# Mutations in a minibinder against ribulose-phosphate 3-epimerase

The target is a bacterial ribulose-phosphate 3-epimerase.

Target sequence: MKNSAIAPSLMCADFTNIKQELATMQQCGIEYLHIDIMDGVFVPNITLSSAVVKQFRTHTTIPYDYHLMITNPEQKADMIDVKDGDLVSVHYESTPHVLKAVQAYKAKGAKVGVALNPATPINVLEYLLPEIDFVLIMTVNPGFAGQKMVESALDKIADTRKFLDKRGYKNMPIEVDGNVSNENAPKMRKSGADIFVAGTSSIYAKNTSLAQSIPDFRKLIN

Starting binder: MDRSIDDLLDALFQDFLNENFSDAEDREDARAMFAFAKAYVRRNGFGKEEAAEKMRRAMEELIDR

Co-folded model of the target and the binder:
Amino acid sequence: MKNSAIAPSLMCADFTNIKQELATMQQCGIEYLHIDIMDGVFVPNITLSSAVVKQFRTHTTIPYDYHLMITNPEQKADMIDVKDGDLVSVHYESTPHVLKAVQAYKAKGAKVGVALNPATPINVLEYLLPEIDFVLIMTVNPGFAGQKMVESALDKIADTRKFLDKRGYKNMPIEVDGNVSNENAPKMRKSGADIFVAGTSSIYAKNTSLAQSIPDFRKLIN
Amino acid sequence: MDRSIDDLLDALFQDFLNENFSDAEDREDARAMFAFAKAYVRRNGFGKEEAAEKMRRAMEELIDR
């Protein structure tokens, strides 16, 4: 992917002023809105309903980047409001039928990726490559905090770039999510990442505005 | 404290929810939006008065579709 892309995490946005937040993101040329869908199995977090997510489309034309942290996603495609230009990622670990899941969301018109948790080897992608449009590499190691974990994630991004290139998928984007900070993002870019899920460690950092932080972050991943 | 602000915001939202939504699906959607707005307020460390004002704004946006 020639140009990098930013996918701000919508759940981090200022929901007390969401219409303005979306307008600012669009004015800054944001490529995707990252939508985390969770079923309460992975994390005890609030999930956005499909109705709420659909309503936000009346305030922006930015395509969605759905990150499905749900079990058996192949059975739940009717719950996801997909539009042309949207990305949908499903976790390899979420179902024994990951190829069926990919096919279900492609049938809805999405570009579909497979997300890998930190411990999942990249070679699981081998027979998925003809069916997927992108790869999502999770870069957080739950329960740990440390620079060593970030270095392991950088190696995995680089190994994924090599894996894809050797198999003829040089243009397949690599998305990264987790600790995509101002410090880590340029290293992830150098390692071969293309789409950056940005959160509170970068564009939503305290005491900054999106109008300032988005252009600053884009320079880091240039 | 954080609990005191949380209690204030929860009370404001419960009154708002009871006054504005009767349909189960609409109430669930409003709860999801409230949770994200509350997380934003907590992350930024606003005092009670500012937190309440921001949450009232969020609730007004829920009505204005």

All structures and binding changes here are computed predictions, not measurements.

## A35T and R43L

In binder helix 2, A35 has no steady partner, while R43 hydrogen-bonds to the target's C12 backbone and rests against C12 and T200. Predicted affinity falls sharply, and the starting design remains the incumbent. The mutant cannot be placed reliably, perhaps because leucine cannot supply arginine's hydrogen bond.

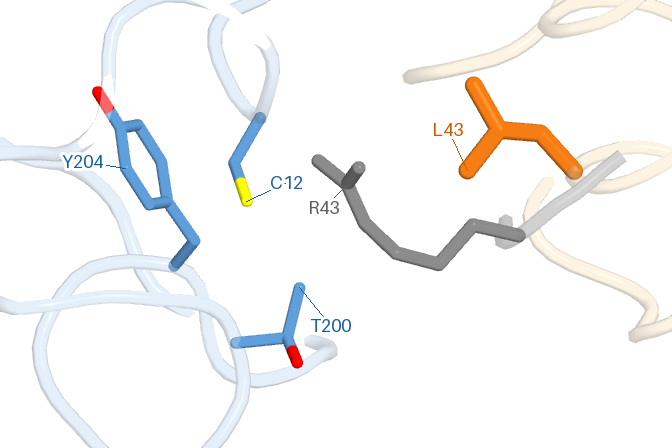
R43L overlaid on the incumbent's pose, with the old side chain gray, the new one orange, and target C12, T200 and Y204 blue. Dashes in these pictures mark polar contacts in a single prediction; a bond that most other predictions lack is treated as absent in the text.

## A37E and A58M

A37 in helix 2 touches target F15, and A58 in helix 3 touches target T16. Predicted binding is much weaker. No dependable pose emerges, and the likely trouble is larger side chains crowding a close approach between the chains.

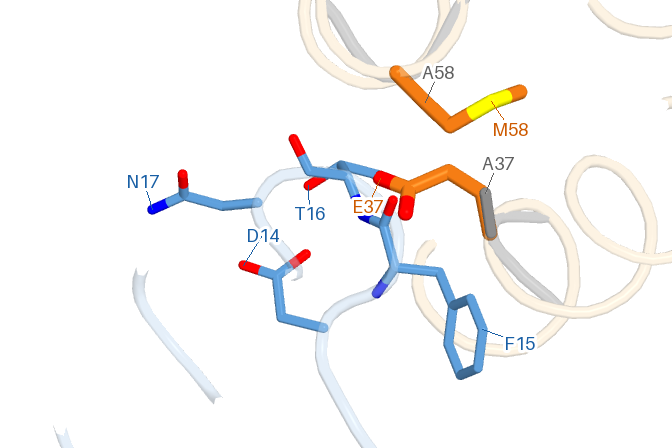
A37E and A58M overlaid near target D14, F15, T16 and N17.

## M33F and L62F

M33 in helix 2 lies against target F15 and F56, while L62 in helix 3 makes no lasting contact. Predicted affinity rises sharply, making this mutant the incumbent. F33 keeps both partners and adds target I18, F62 grazes target V52, and binder E61 gains contacts including a salt bridge to target K19. An aromatic ring probably fills this hydrophobic patch better, though either mutation could contribute.

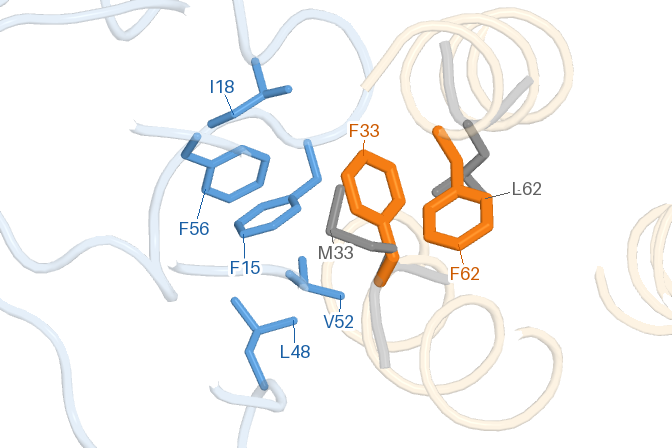
M33F and L62F with target F15, I18, V52 and F56.

## A39E and Y40W

In helix 2, A39 lacks a steady contact, and Y40 leans on and hydrogen-bonds to target D14. The mutant underperforms badly in silico. The pose shifts, with E39 meeting target M11 and T47, and W40 spreading over target M11, D14 and F15 and bonding to the A13 backbone. These gains apparently cannot repay binder D29's loss of target S49 and V52, or F33's loss of target I18.

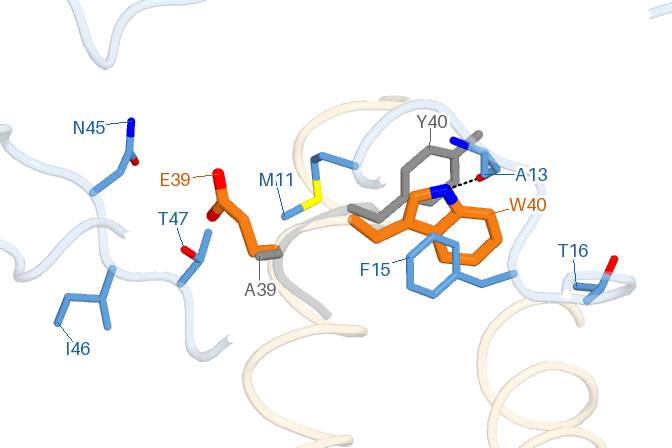
A39E and Y40W near target M11, A13, F15 and T47, with the old binder overlaid.

## F36I and R43Y

F36 in helix 2 nestles among target M11, F15, T47 and L48, and R43 bonds to the target's C12 backbone. Predicted affinity falls steeply. Without a trustworthy pose the cause is uncertain, but losing both ring packing and a hydrogen bond could account for it.

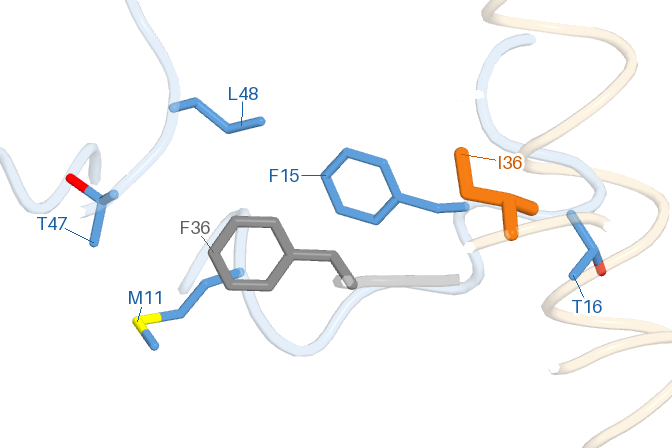
F36I overlaid near target M11, F15, T47 and L48.

## D29E, A32R and A37F

Along helix 2, D29 hydrogen-bonds to target S49 and touches V52, A32 meets target L48, and A37 meets target F15. Predicted binding is far weaker. The complex has no reliable arrangement, and a bulky ring at position 37 is one plausible cause.

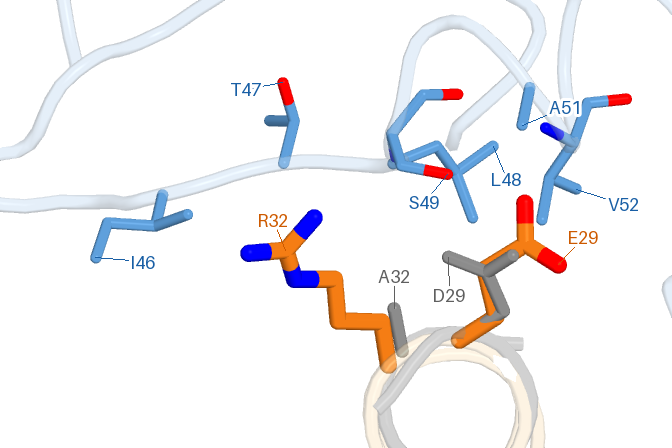
D29E and A32R overlaid near target L48, S49 and V52.

## F36V and D64L

F36 fills the patch around target M11, whereas D64 in helix 3 only brushes target K19 and H59. This pair underperforms by a wide margin in silico. V36 retains only target F15 and L48, L64 finds no steady partner, and binder D29 and A32 lose their contacts. Valine may be too short for this site.

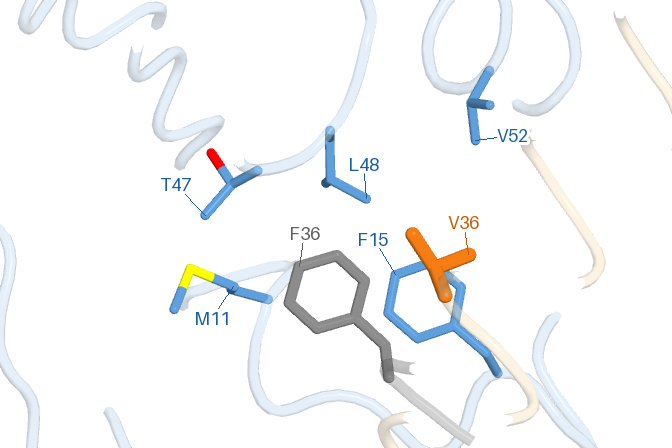
F36V with target M11, F15, T47 and L48.

## F36V and A37T

Binder F36 and A37 both rest on target F15. Again, predicted affinity falls heavily. V36 reaches target M11, F15 and L48 this time, T37 skims target F15 and T16, and binder F33 and E61 lose target I18. Side chains branched at the beta carbon suit helices poorly and may alter how helix 2 sits.

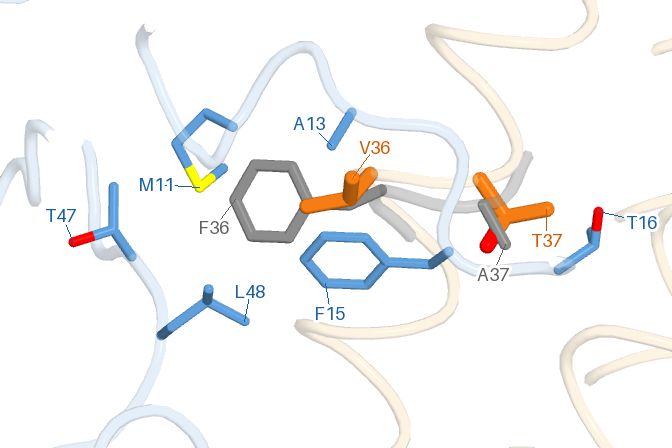
F36V and A37T with target M11, F15, T16 and L48.

## D29E and E61Q

D29 bonds to target S49. E61 in helix 3 contacts target N17, bonds to the I18 and K19 backbones, and pairs with K19's charge. Predicted binding is weaker. E29 keeps only target V52, and Q61 keeps only target K19, without the salt bridge. This suggests that length matters at position 29 and charge at 61.

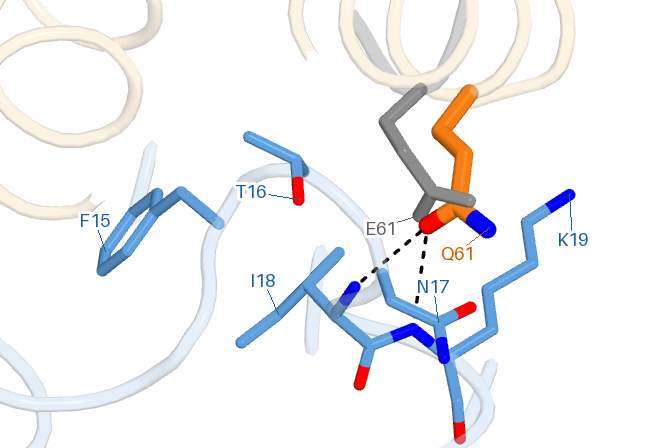
E61Q with target N17, I18 and K19.

## A32S and R65L

A32 touches target L48, while the binder's terminal R65 lies on target Q55 and bonds through its backbone to target H59. The mutant outperforms the incumbent in silico and replaces it. S32 keeps L48 and adds a hydrogen bond to the target's S49 backbone. L65 meets target F56, and its backbone bonds to Q55. Together, the added polar and hydrophobic contacts seem to outweigh the loss of binder E61's salt bridge.

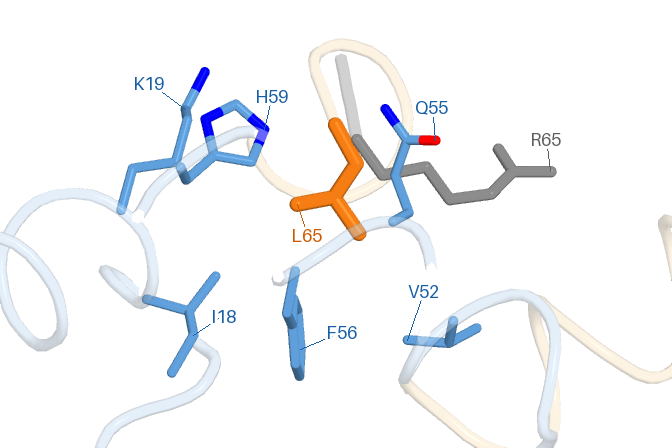
R65L with target Q55, F56 and H59.

## S32T, Y40K and R43E

Binder S32 and R43 bond to the backbones of target S49 and C12 respectively, and Y40 covers target D14. A large fall in predicted affinity follows. T32 and E43 lose those bonds, although K40 picks up C12 and stays against D14. Glutamate cannot donate a hydrogen bond as arginine does, and lysine's replacement bond appears insufficient.

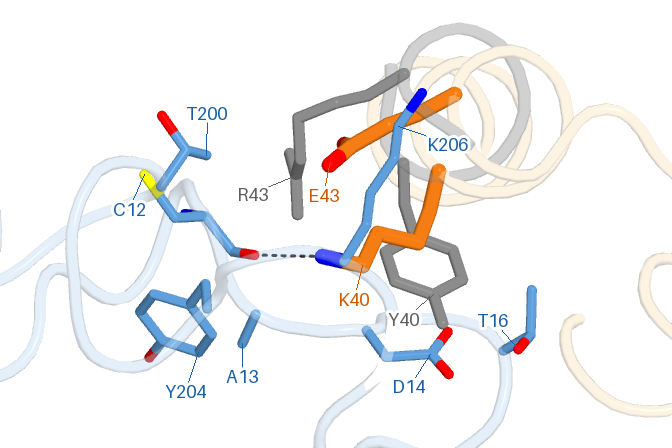
Y40K and R43E with target C12, D14, T200 and K206.

## F36R and E61A

F36 sits against target M11, F15 and L48, while E61 touches target N17 and bonds to the K19 backbone. The mutant underperforms in silico. R36 preserves the packing and bonds to M11's backbone, but A61 merely grazes target F15. The cost may come from losing glutamate's contacts or from placing a charge among hydrophobic residues.

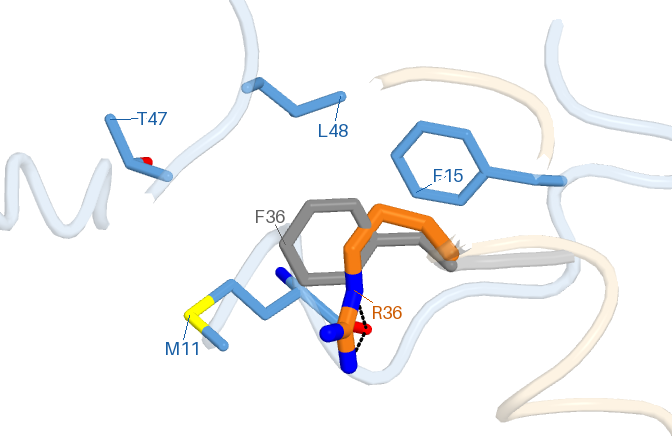
F36R with target M11, F15 and L48.

## D29S, R43K and E61R

Binder D29, R43 and E61 hydrogen-bond to target S49, C12 and K19 respectively. Predicted binding is much weaker. No credible pose is found, possibly because several polar anchors change at once and R61 would face the like-charged K19.

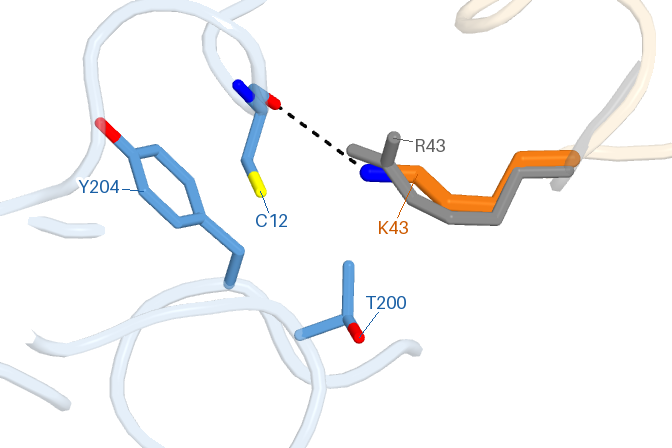
R43K overlaid near target C12, T200 and Y204.

## S32R, F36L and A37G

S32 engages target L48 and S49, F36 occupies the neighboring hydrophobic patch, and A37 lightly touches target F15 and T16. Predicted affinity is essentially unchanged, so the incumbent stays. R32 lies along target I46 and L48 and bonds to the T47 backbone, while L36 and G37 keep their predecessors' contacts. Leucine seems an adequate substitute for the ring, though R32 could be masking a cost.

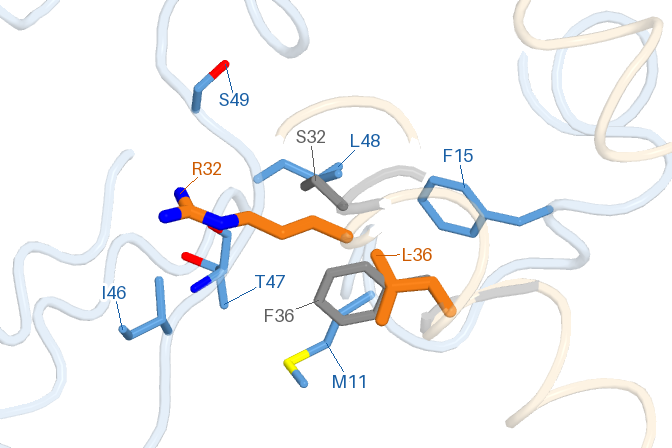
S32R and F36L with target M11, F15, I46, T47 and L48.

## F33W and Y40H

F33 contacts target F15, I18 and F56, and Y40 rests on target D14. In silico, the mutant underperforms severely. W33 adds target V52 and H40 bonds to D14, while binder S32 loses its bond to target S49. These contacts do not readily explain so large a drop.

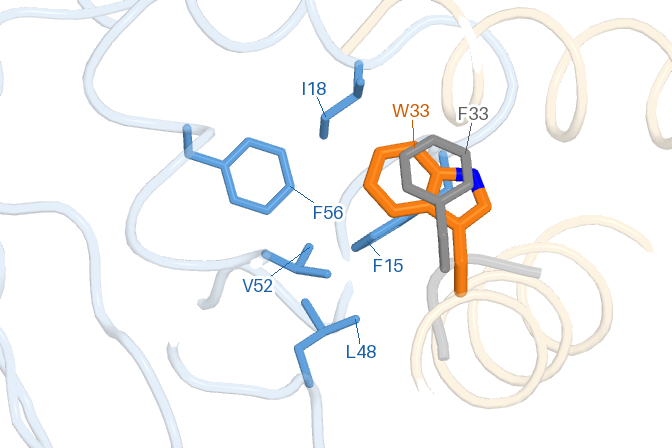
F33W with target F15, I18, V52 and F56.

## A37I and K54Q

A37 skims target F15 and T16, and K54 in helix 3 just reaches T16. Predicted affinity falls sharply. I37 has no steady contact, Q54 settles on T16, and binder D29 and F33 lose target S49 and I18 respectively. A larger residue at 37 probably disturbs the seating of helix 2.

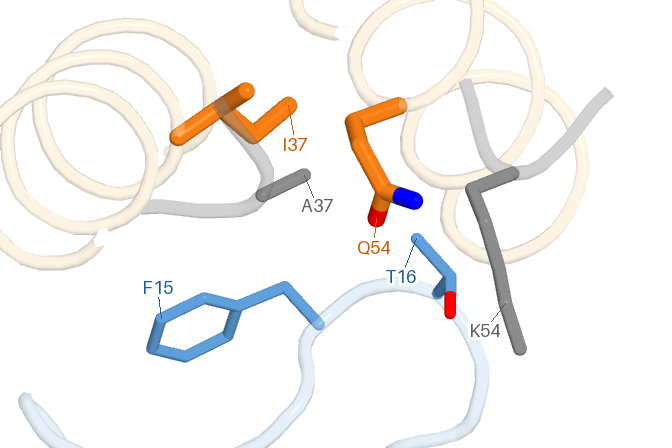
A37I and K54Q with target F15 and T16.

## D26E, R57N and D64S

D26 in helix 2 has no stable partner. In helix 3, R57 brushes target T16, and D64 brushes target K19 and H59. Predicted binding is stronger, and all three mutations are kept. E26 and N57 add no contacts, but S64 hydrogen-bonds to K19, and binder E61 regains its salt bridge. Removing a competing negative charge may help that lysine pair with E61, although D64S is never tested alone.

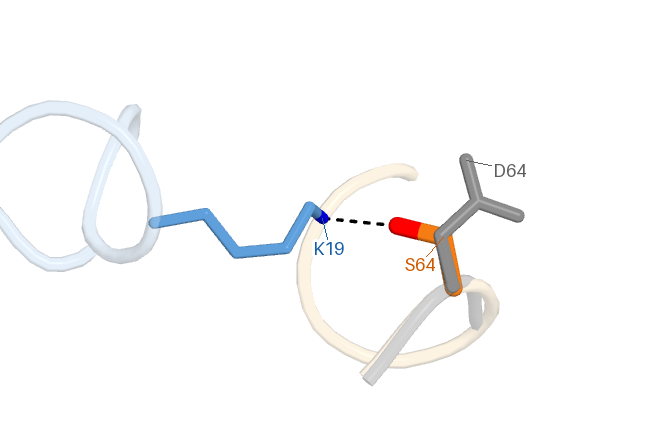
D64S with target K19.

## The resulting design

The last mutant is the best overall, with far stronger predicted binding than the start and a confidently modelled interface. It carries D26E, A32S, M33F, R57N, L62F, D64S and R65L.

Final binder: MDRSIDDLLDALFQDFLNENFSDAEEREDARSFFAFAKAYVRRNGFGKEEAAEKMRNAMEEFISL

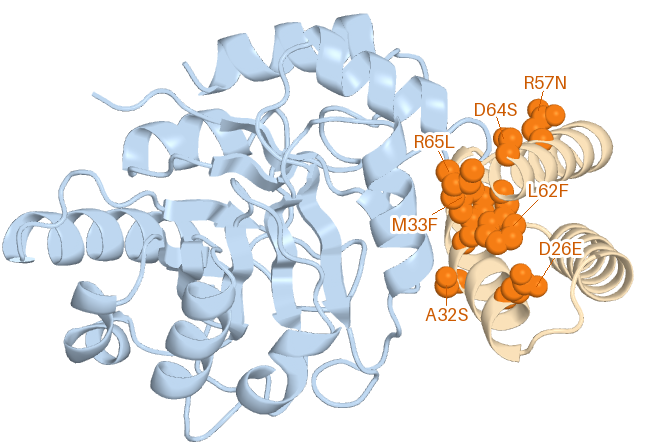
The final complex, with the target pale blue, the binder pale orange, and side chains that differ from the start as orange spheres.

## What this target wants

The predictions favor a hydrophobic center: phenylalanine at binder position 33 against target F15, I18 and F56, phenylalanine or possibly leucine at 36 against target M11, F15 and L48, and leucine at 65 beside F56. Position 37 does best as alanine or glycine.

Around that center, they favor polar anchors: binder D29 and S32 for target S49, Y40 for target D14, R43 for the target's C12 backbone, and E61 and S64 for target K19.

They disfavor larger residues at 37, valine or isoleucine at 36, and every tested replacement of binder D29, Y40, R43 or E61. Because the mutations always come in groups, each single-position preference remains an inference.